Replacements in a minibinder against Paracoccus glycerate kinase

Target, glycerate kinase from Paracoccus: MKKRQLLARADLVITAEGALDGQSPYGKVPCEVARRAEALGVPTVALAGTIGKGARQTYEHGIAAYASIMRRPCSLGKAIDEGGKLLRAAAENTMRMLLVGQRLAWRARDA

Starting minibinder: MRRRRAGIEIESDGDSLFISVEEIRSPEERARAVEEALRRIRGRRAREVVIRTPDFELELVGSRNEDLLEFARAALAVLAR

Predicted starting complex, target first:
Amino acid sequence: MKKRQLLARADLVITAEGALDGQSPYGKVPCEVARRAEALGVPTVALAGTIGKGARQTYEHGIAAYASIMRRPCSLGKAIDEGGKLLRAAAENTMRMLLVGQRLAWRARDA
Amino acid sequence: MRRRRAGIEIESDGDSLFISVEEIRSPEERARAVEEALRRIRGRRAREVVIRTPDFELELVGSRNEDLLEFARAALAVLAR
């Protein structure tokens, strides 16, 4: 049995895109990735700079959760100019939330 | 090419970049390993980044290469603690 065939199954997918909205389920990368991951039993979380109208529809198309890259309201110009810093902060918060979730699951298993 | 350094291993395979993170007890060694890993992935082109820890595997996907690497930077900083 090849160990490589047992490896490389992600436990979580995170997508980072410019926008997430009601059009995302129809041919956009986040939901295409999410549908493939869902077929394998893998949840997807989407981070996006813009959360637009209808973003909640993505829950029905494989997105388990989504969040804005922005930490607080700001102008579009500032979001574009500082996108890398905002993405890094959002990624850190996302990873910290994942560790909290892992800790909860671990405590339940140990109980 | 596989490279293993102080608890962080980096592999490239086509358009995928694999980063394996192992437990590093020393805070100083951990910080150095993260900075070195970030230096090694800088300038790389990838359509996805896979980060592996002993407990889980995370796949990062995005349309912009720079966004993927910036996410990987943040994840490594958190996961290697």

All structures and binding effects described here, however plausible, are computed predictions and not measurements.

Mutant 1. The starting binder, the first parent sequence, receives F56S and G62V. Its Phe56, on strand 4, rests against target Asp11 and Gln102, while its loop residue Gly62 grazes target Ala16 and Glu17. Following these replacements, the complex is predicted to be far less stable, and the parent sequence is kept. The mutant cannot be placed reliably on the target, so no contacts are available to explain the result.

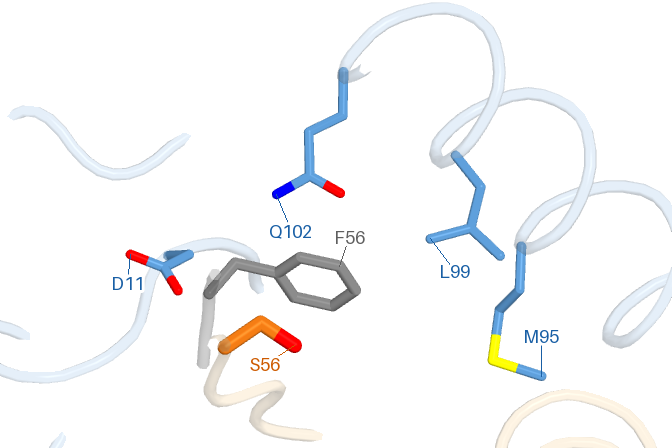
Binder replacement F56S, with the old side chain in gray, the new one in orange and target Asp11, Met95, Leu99 and Gln102 in blue. Dashes in these pictures mark polar contacts in a single prediction; the text follows the consensus of the predictions, so the two can differ.

Mutant 2. F18H alters a strand 2 residue with no consistent target contact, and F71L alters a helix 2 residue lying against target Ile14, Leu47 and Ala91. The variant's modelled engagement with the target intensifies, and it becomes the parent sequence. His18 reaches target Leu6, and Leu71 meets target Ala16 and Leu87. Binder Phe56 gains target Leu12, although a few other contacts lapse. A smaller side chain at 71 may let the helix settle differently, but either replacement could be responsible.

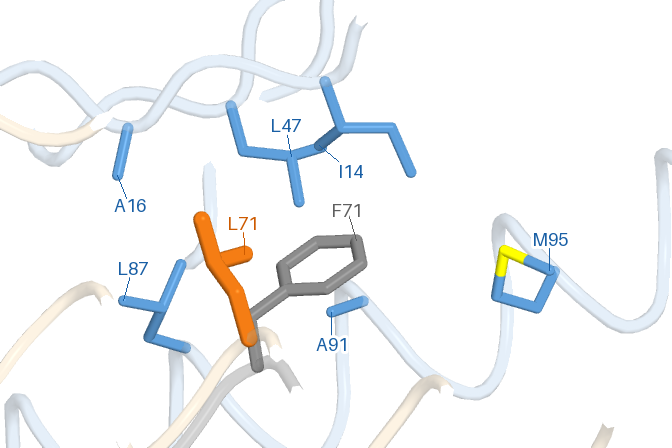
F71L beside target Ile14, Ala16, Leu47, Leu87 and Ala91.

Mutant 3. E59K is paired with R81D. Binder Glu59, on strand 4, forms backbone hydrogen bonds with target Leu12 and Ile14, whereas the terminal Arg81 has no regular partner. The prediction is that binding is essentially unchanged, and neither replacement is kept. Lys59 preserves the bonds and adds contact with target Val13. Pairing between strands uses main-chain atoms, which probably explains why it survives the charge reversal.

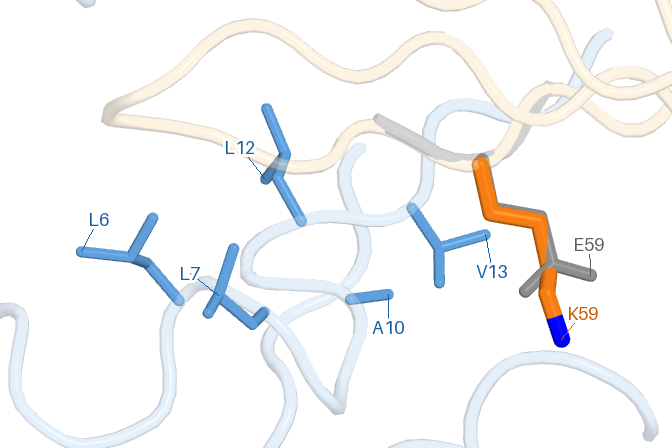
E59K near target Leu6, Leu7, Leu12 and Val13.

Mutant 4. R52L replaces a strand 3 arginine close to the like-charged target Arg9. E70R replaces a helix 2 glutamate that touches target Gly84 and Leu87 and forms a salt bridge with target Arg88. For this variant, the interface is predicted to bind far worse, and the parent sequence stands. Leu52 only brushes target Leu7, and Arg70 retains only target Gly84. Losing the salt bridge and its surrounding packing plausibly outweighs any relief of repulsion at 52.

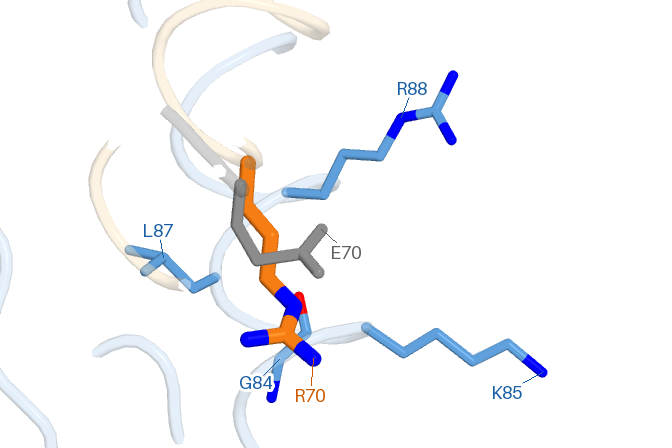
E70R opposite target Gly84, Lys85, Leu87 and Arg88.

Mutant 5. The replacements are E57Q and L71Q. Binder Glu57, on strand 4, touches target Arg9 and Ala10 and bonds through its backbone to target Asp11 and Leu12; binder Leu71 contacts target Ala16 and Leu87. Following these changes, the computed complex is less stable, and both are discarded. Gln57 loses the bond to target Leu12, and Gln71 keeps only target Leu87. A polar amide at 71 may be poorly suited to such nonpolar neighbours.

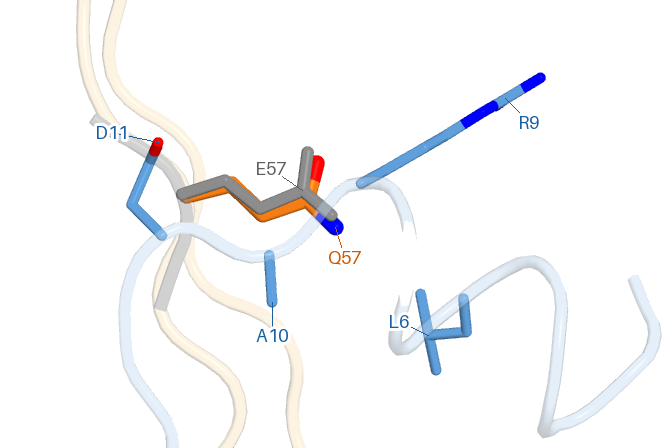
E57Q with target Leu6, Arg9, Ala10 and Asp11.

Mutant 6. L60F changes a strand 4 leucine resting on target Ile14, and A75I changes a helix 2 alanine that just reaches target Met95. The variant's predicted engagement fades sharply, and it is dropped. Phe60 still meets target Ile14 and Ile75 now presses on target Met95, but neighbouring contacts shift: binder Phe56 leaves target Leu12, and binder Leu58 leaves target Ile14. The added bulk may crowd the region where the binder's strand and helix meet the target.

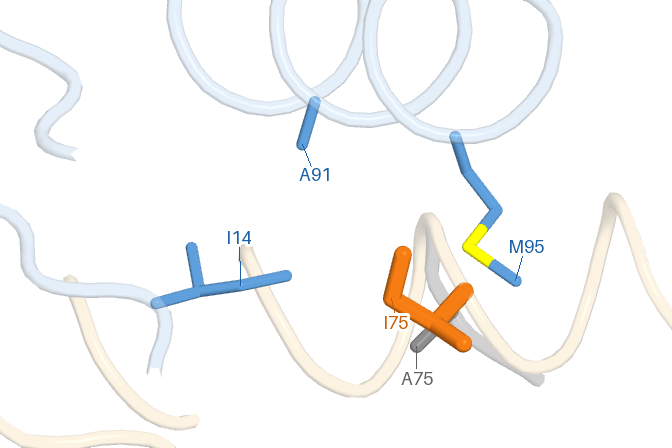
A75I facing target Ile14, Ala91 and Met95.

Mutant 7. E59R accompanies A74I. Binder Glu59 pairs with the target strand, and binder Ala74, on helix 2, sits against target Arg88, Ala91 and Glu92. The predicted effect is a large reduction in binding, so the parent sequence is retained. Arg59 adds target Val13, as the tolerated lysine did. Ile74 exchanges target Glu92 for Leu87, which binder Asp67 no longer touches. A branched side chain displacing the helix is the likelier cause, although it is not tested alone.

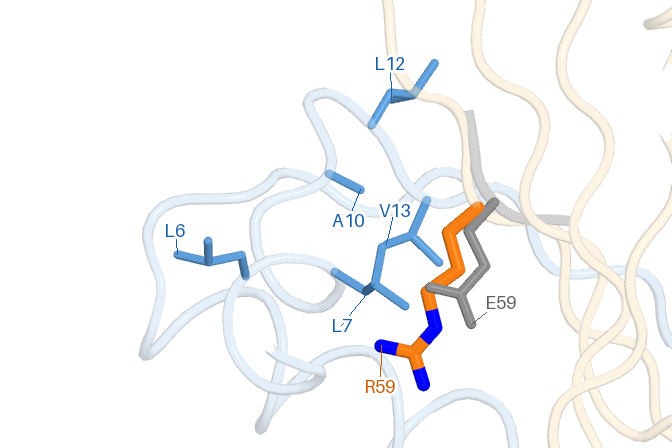
E59R near target Leu6, Leu7, Leu12 and Val13.

Mutant 8. E57Y and E70W put aromatic rings in place of two binder glutamates, the first beside target Arg9 and Ala10 and the second salt-bridged to target Arg88. For this variant, the modelled interface binds worse, and neither change is carried forward. Tyr57 loses the backbone bond to target Leu12. Trp70 covers target Gly84, Lys85, Leu87 and Arg88, but this broader contact may not make up for the missing charge pair.

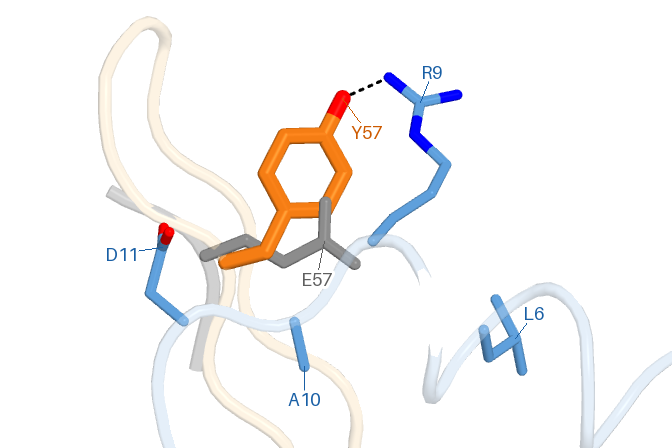
E57Y with target Leu6, Arg9, Ala10 and Asp11.

Mutant 9. E59L is combined with G62A. Binder Glu59 holds target Leu12 and Ile14 through its backbone alone, and binder Gly62 skims target Ala16. Following these replacements, the complex is predicted to be more stable, and the mutant becomes the parent sequence. Leu59 keeps the backbone bonds and nestles among target Leu6, Leu7 and Val13, while binder Glu48 also reaches target Leu6. Ala62 remains marginal, so burial of this nonpolar patch is the more plausible explanation.

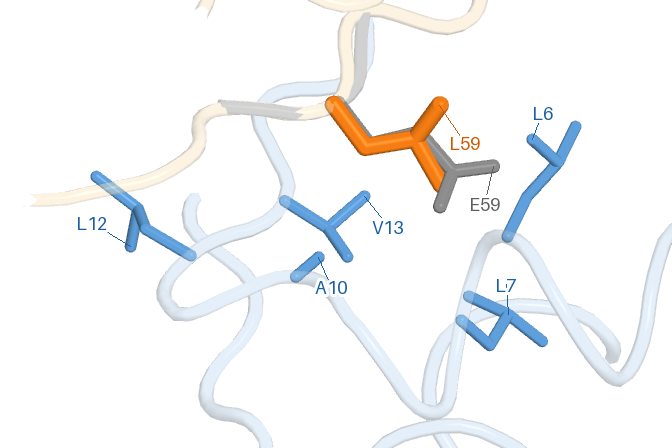
E59L among target Leu6, Leu7, Ala10, Leu12 and Val13.

Mutant 10. A74G and A75T alter adjacent helix 2 alanines, the first against target Arg88, Ala91 and Glu92 and the second scarcely reaching target Met95. The variant's engagement is expected to intensify, and both replacements enter the parent sequence. Gly74 makes only faint contact, while Thr75 leans on target Met95. Binder Glu48 gains a salt bridge to target Lys3, binder Phe56 meets target Leu99, and binder Ser63 hydrogen-bonds to target Glu17, though binder Asp13 and Leu58 lose some contacts. Glycine usually destabilizes a helix, but here it may allow a closer fit while threonine fills the adjacent space.

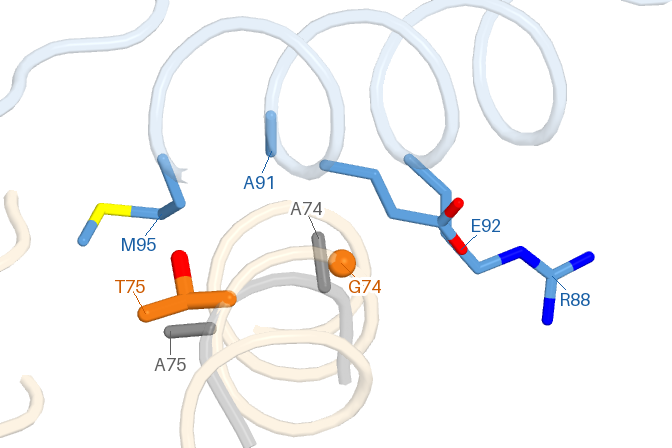
A74G and A75T opposite target Arg88, Ala91, Glu92 and Met95.

Mutant 11. E57Q is paired with V61I. Binder Glu57 now forms a salt bridge with target Arg9, and binder Val61, on strand 4, shares backbone bonds with target Ile14 and Ala16. The prediction is no appreciable effect on binding, and the parent sequence stays. Gln57 gives up the bridge and target Ala10, but both positions keep their backbone bonds, which may matter more than either side chain.

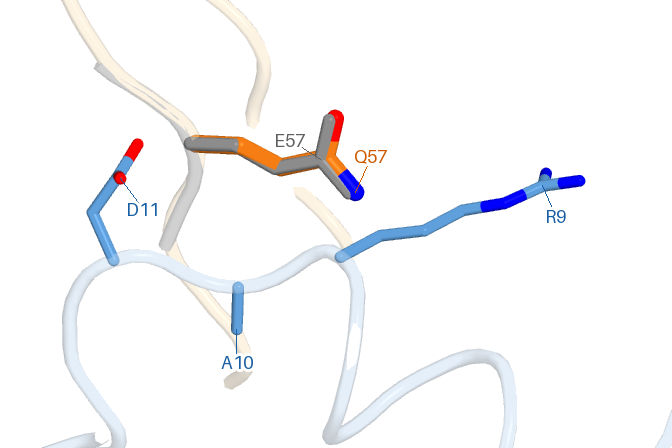
E57Q beside target Arg9, Ala10 and Asp11.

Mutant 12. L59E and G74A restore two starting residues. Binder Leu59 covers target Leu6, Leu7 and Val13, and binder Gly74 lightly touches target Arg88, Ala91 and Glu92. For this variant, the interface is computed to bind far worse, and the reversions are discarded. Glu59 keeps only its backbone bonds, Ala74 again presses on the target helix, and binder Glu48 loses target Lys3 and Leu6. Uncovering the nonpolar patch and restoring the methyl group at 74 may both contribute; their shares cannot be separated.

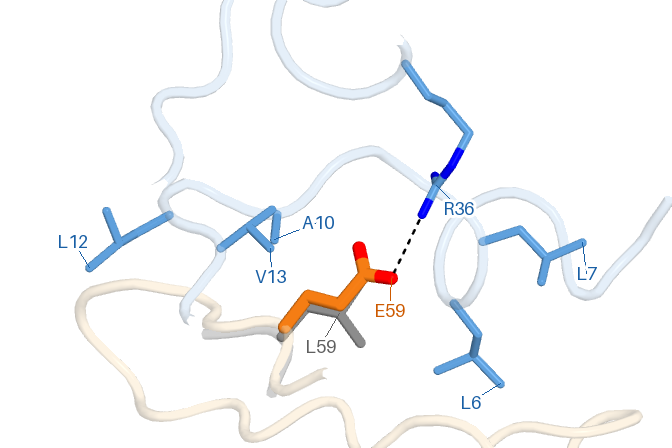
L59E with target Leu6, Leu7, Val13 and Arg36.

Mutant 13. E48M replaces the strand 3 glutamate that bridges to target Lys3 and touches target Leu6, and L58T replaces a strand 4 leucine against target Leu12 and Met95. Following these changes, the modelled complex is about equally stable, and neither is adopted. Met48 lies along the same two target residues without the bridge, while Thr58 trades target Met95 for Ile14. The new packing may roughly offset what is lost.

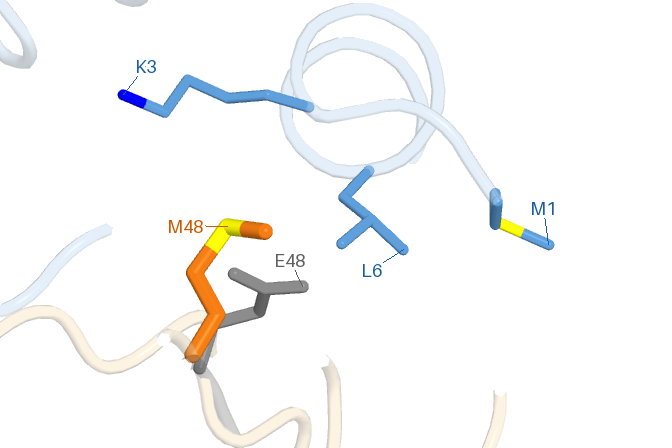
E48M near target Met1, Lys3 and Leu6.

Mutant 14. E70Q and L71K both fall on helix 2, where binder Glu70 pairs with target Arg88 and binder Leu71 now rests on target Ile14. The variant's predicted engagement fades, leaving the parent sequence in place. Gln70 loses the salt bridge and target Leu87. Lys71 hydrogen-bonds to the backbone of target Ile14 and touches target Thr15, Ala16, Leu87 and Ala91. These extra contacts probably fail to repay the lost bridge and the cost of placing a charge in largely nonpolar surroundings.

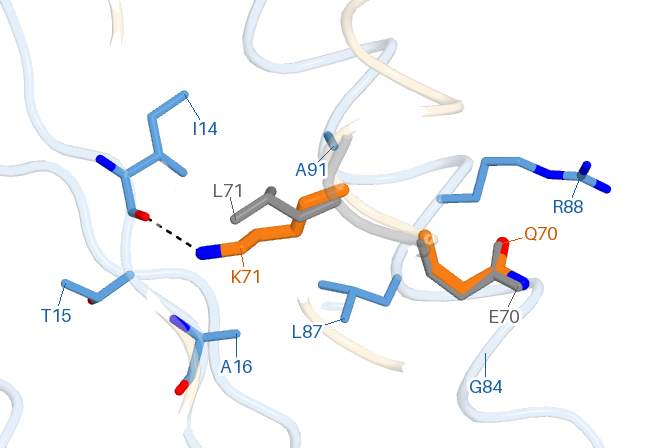
L71K and E70Q with target Ile14, Thr15, Ala16, Leu87 and Arg88.

Mutant 15. E57Q is now combined with R81Q. Binder Glu57 bridges to target Arg9, and binder Arg81 lies near another positive residue, target Arg96. Binding is predicted to be little affected, and the mutant is set aside. Gln57 keeps its backbone bonds without the bridge, and Gln81 hydrogen-bonds to target Arg96. The two effects may cancel, or both may be small.

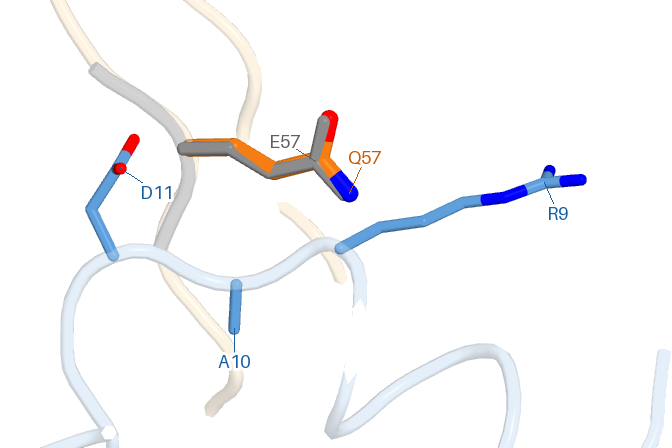
E57Q alongside target Arg9, Ala10 and Asp11.

Mutant 16. E48I and E70P replace the binder glutamates that pair with target Lys3 and Arg88, respectively. For this variant, the interface is expected to bind worse, and the parent sequence is kept. Both new residues retain their packing partners, but neither can form a salt bridge, and strand 4 of the binder sheds contacts with target Leu6, Met95 and Leu99. Since the charge at 48 appears dispensable in mutant 13, position 70 is the likelier cause, where proline may also distort the helix.

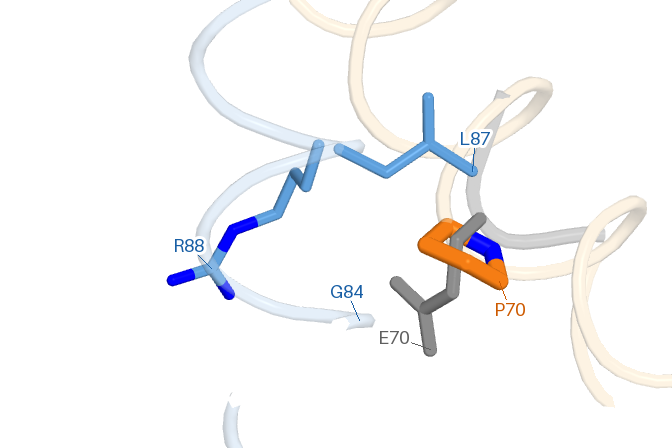
E70P facing target Gly84, Leu87 and Arg88.

Mutant 17. E57R and L59F alter strand 4, where binder Glu57 bridges to target Arg9 and binder Leu59 covers target Leu6, Leu7 and Val13. Following these replacements, the complex is predicted to be about as stable as before, and neither is retained. Arg57 brings a like charge near target Arg9 but keeps its backbone bonds. Phe59 covers the same three residues as leucine, suggesting that the patch accepts more than one hydrophobic shape.

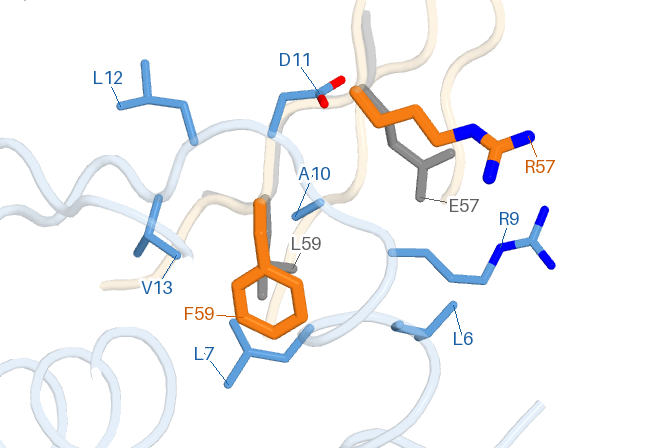
L59F and E57R with target Leu6, Leu7, Arg9, Asp11 and Val13.

Mutant 18. L60F is paired with R81H; binder Leu60 touches target Ile14, and binder Arg81 neighbours target Arg96. The variant's computed engagement remains steady, and the parent sequence is unchanged. Phe60 stays on target Ile14, and His81 finds no lasting partner. This tolerance hints that the loss in mutant 6 comes from Ile75 or from the combined bulk, although the parent sequences differ.

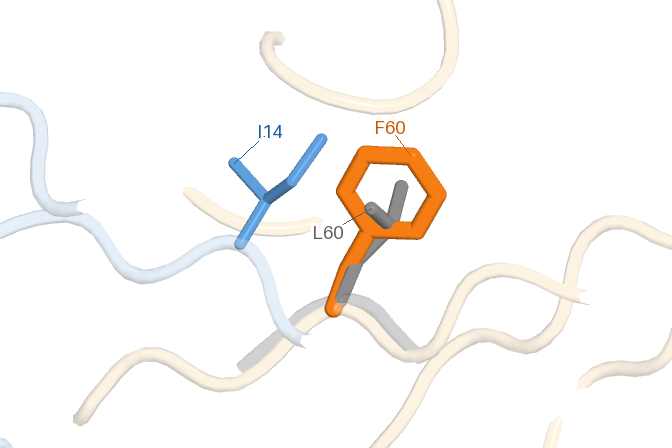
L60F against target Ile14.

Mutant 19. D13E lengthens a strand 1 residue that only grazes target Met1, and R81M replaces the arginine near target Arg96. The prediction is that binding hardly changes, and neither replacement is kept. Glu13 has no persistent contact, while Met81 lies against target Arg96. Both positions are probably too peripheral to matter much.

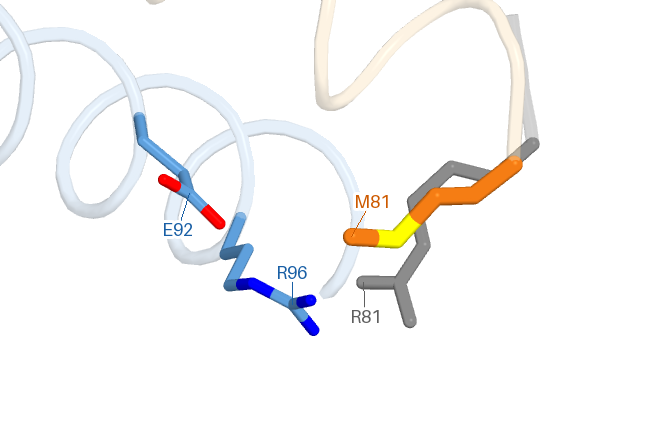
R81M near target Glu92 and Arg96.

The best design overall is mutant 10, which carries F18H, E59L, G62A, F71L, A74G and A75T. It is predicted to bind far better than the starting design, and its interface is modelled with confidence.

Final minibinder: MRRRRAGIEIESDGDSLHISVEEIRSPEERARAVEEALRRIRGRRAREVVIRTPDFELLLVASRNEDLLELARGTLAVLAR

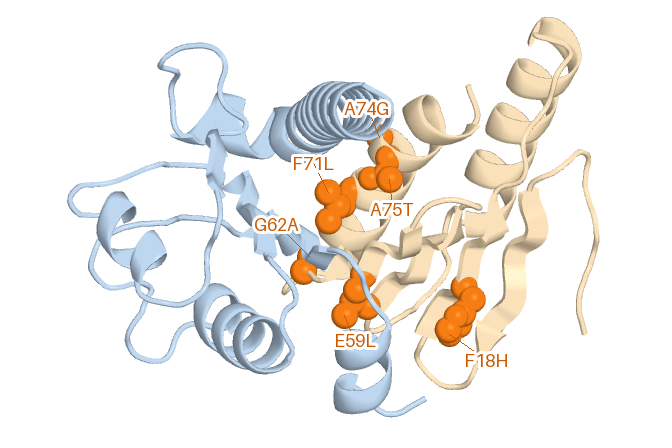
The whole final complex, with the target in pale blue, the binder in pale orange and the side chains that differ from the start as orange spheres.

The predictions favor a binder that pairs one strand with the target's strand and lays a helix beside it. Binder positions 57, 59 and 61 supply backbone bonds to target Asp11, Leu12, Ile14 and Ala16, flanked by nonpolar packing from binder Phe56, Leu58 and Leu60. Position 59 is best served by leucine or phenylalanine over target Leu6, Leu7 and Val13. Along the binder helix, the favored residues are glutamate at 70 for target Arg88, leucine at 71 for target Ile14, and the compact pair Gly74 and Thr75, with Thr75, Val78 and Leu79 all meeting target Met95. Binder positions 48, 57 and 81 appear more permissive.

Because the replacements come in pairs, preferences at single positions remain inferences. With that limit, the predictions argue against removing the negative charge at 70, placing polar or charged residues at 71, adding bulk such as isoleucine at 74 or 75, and combining serine at 56 with valine at 62.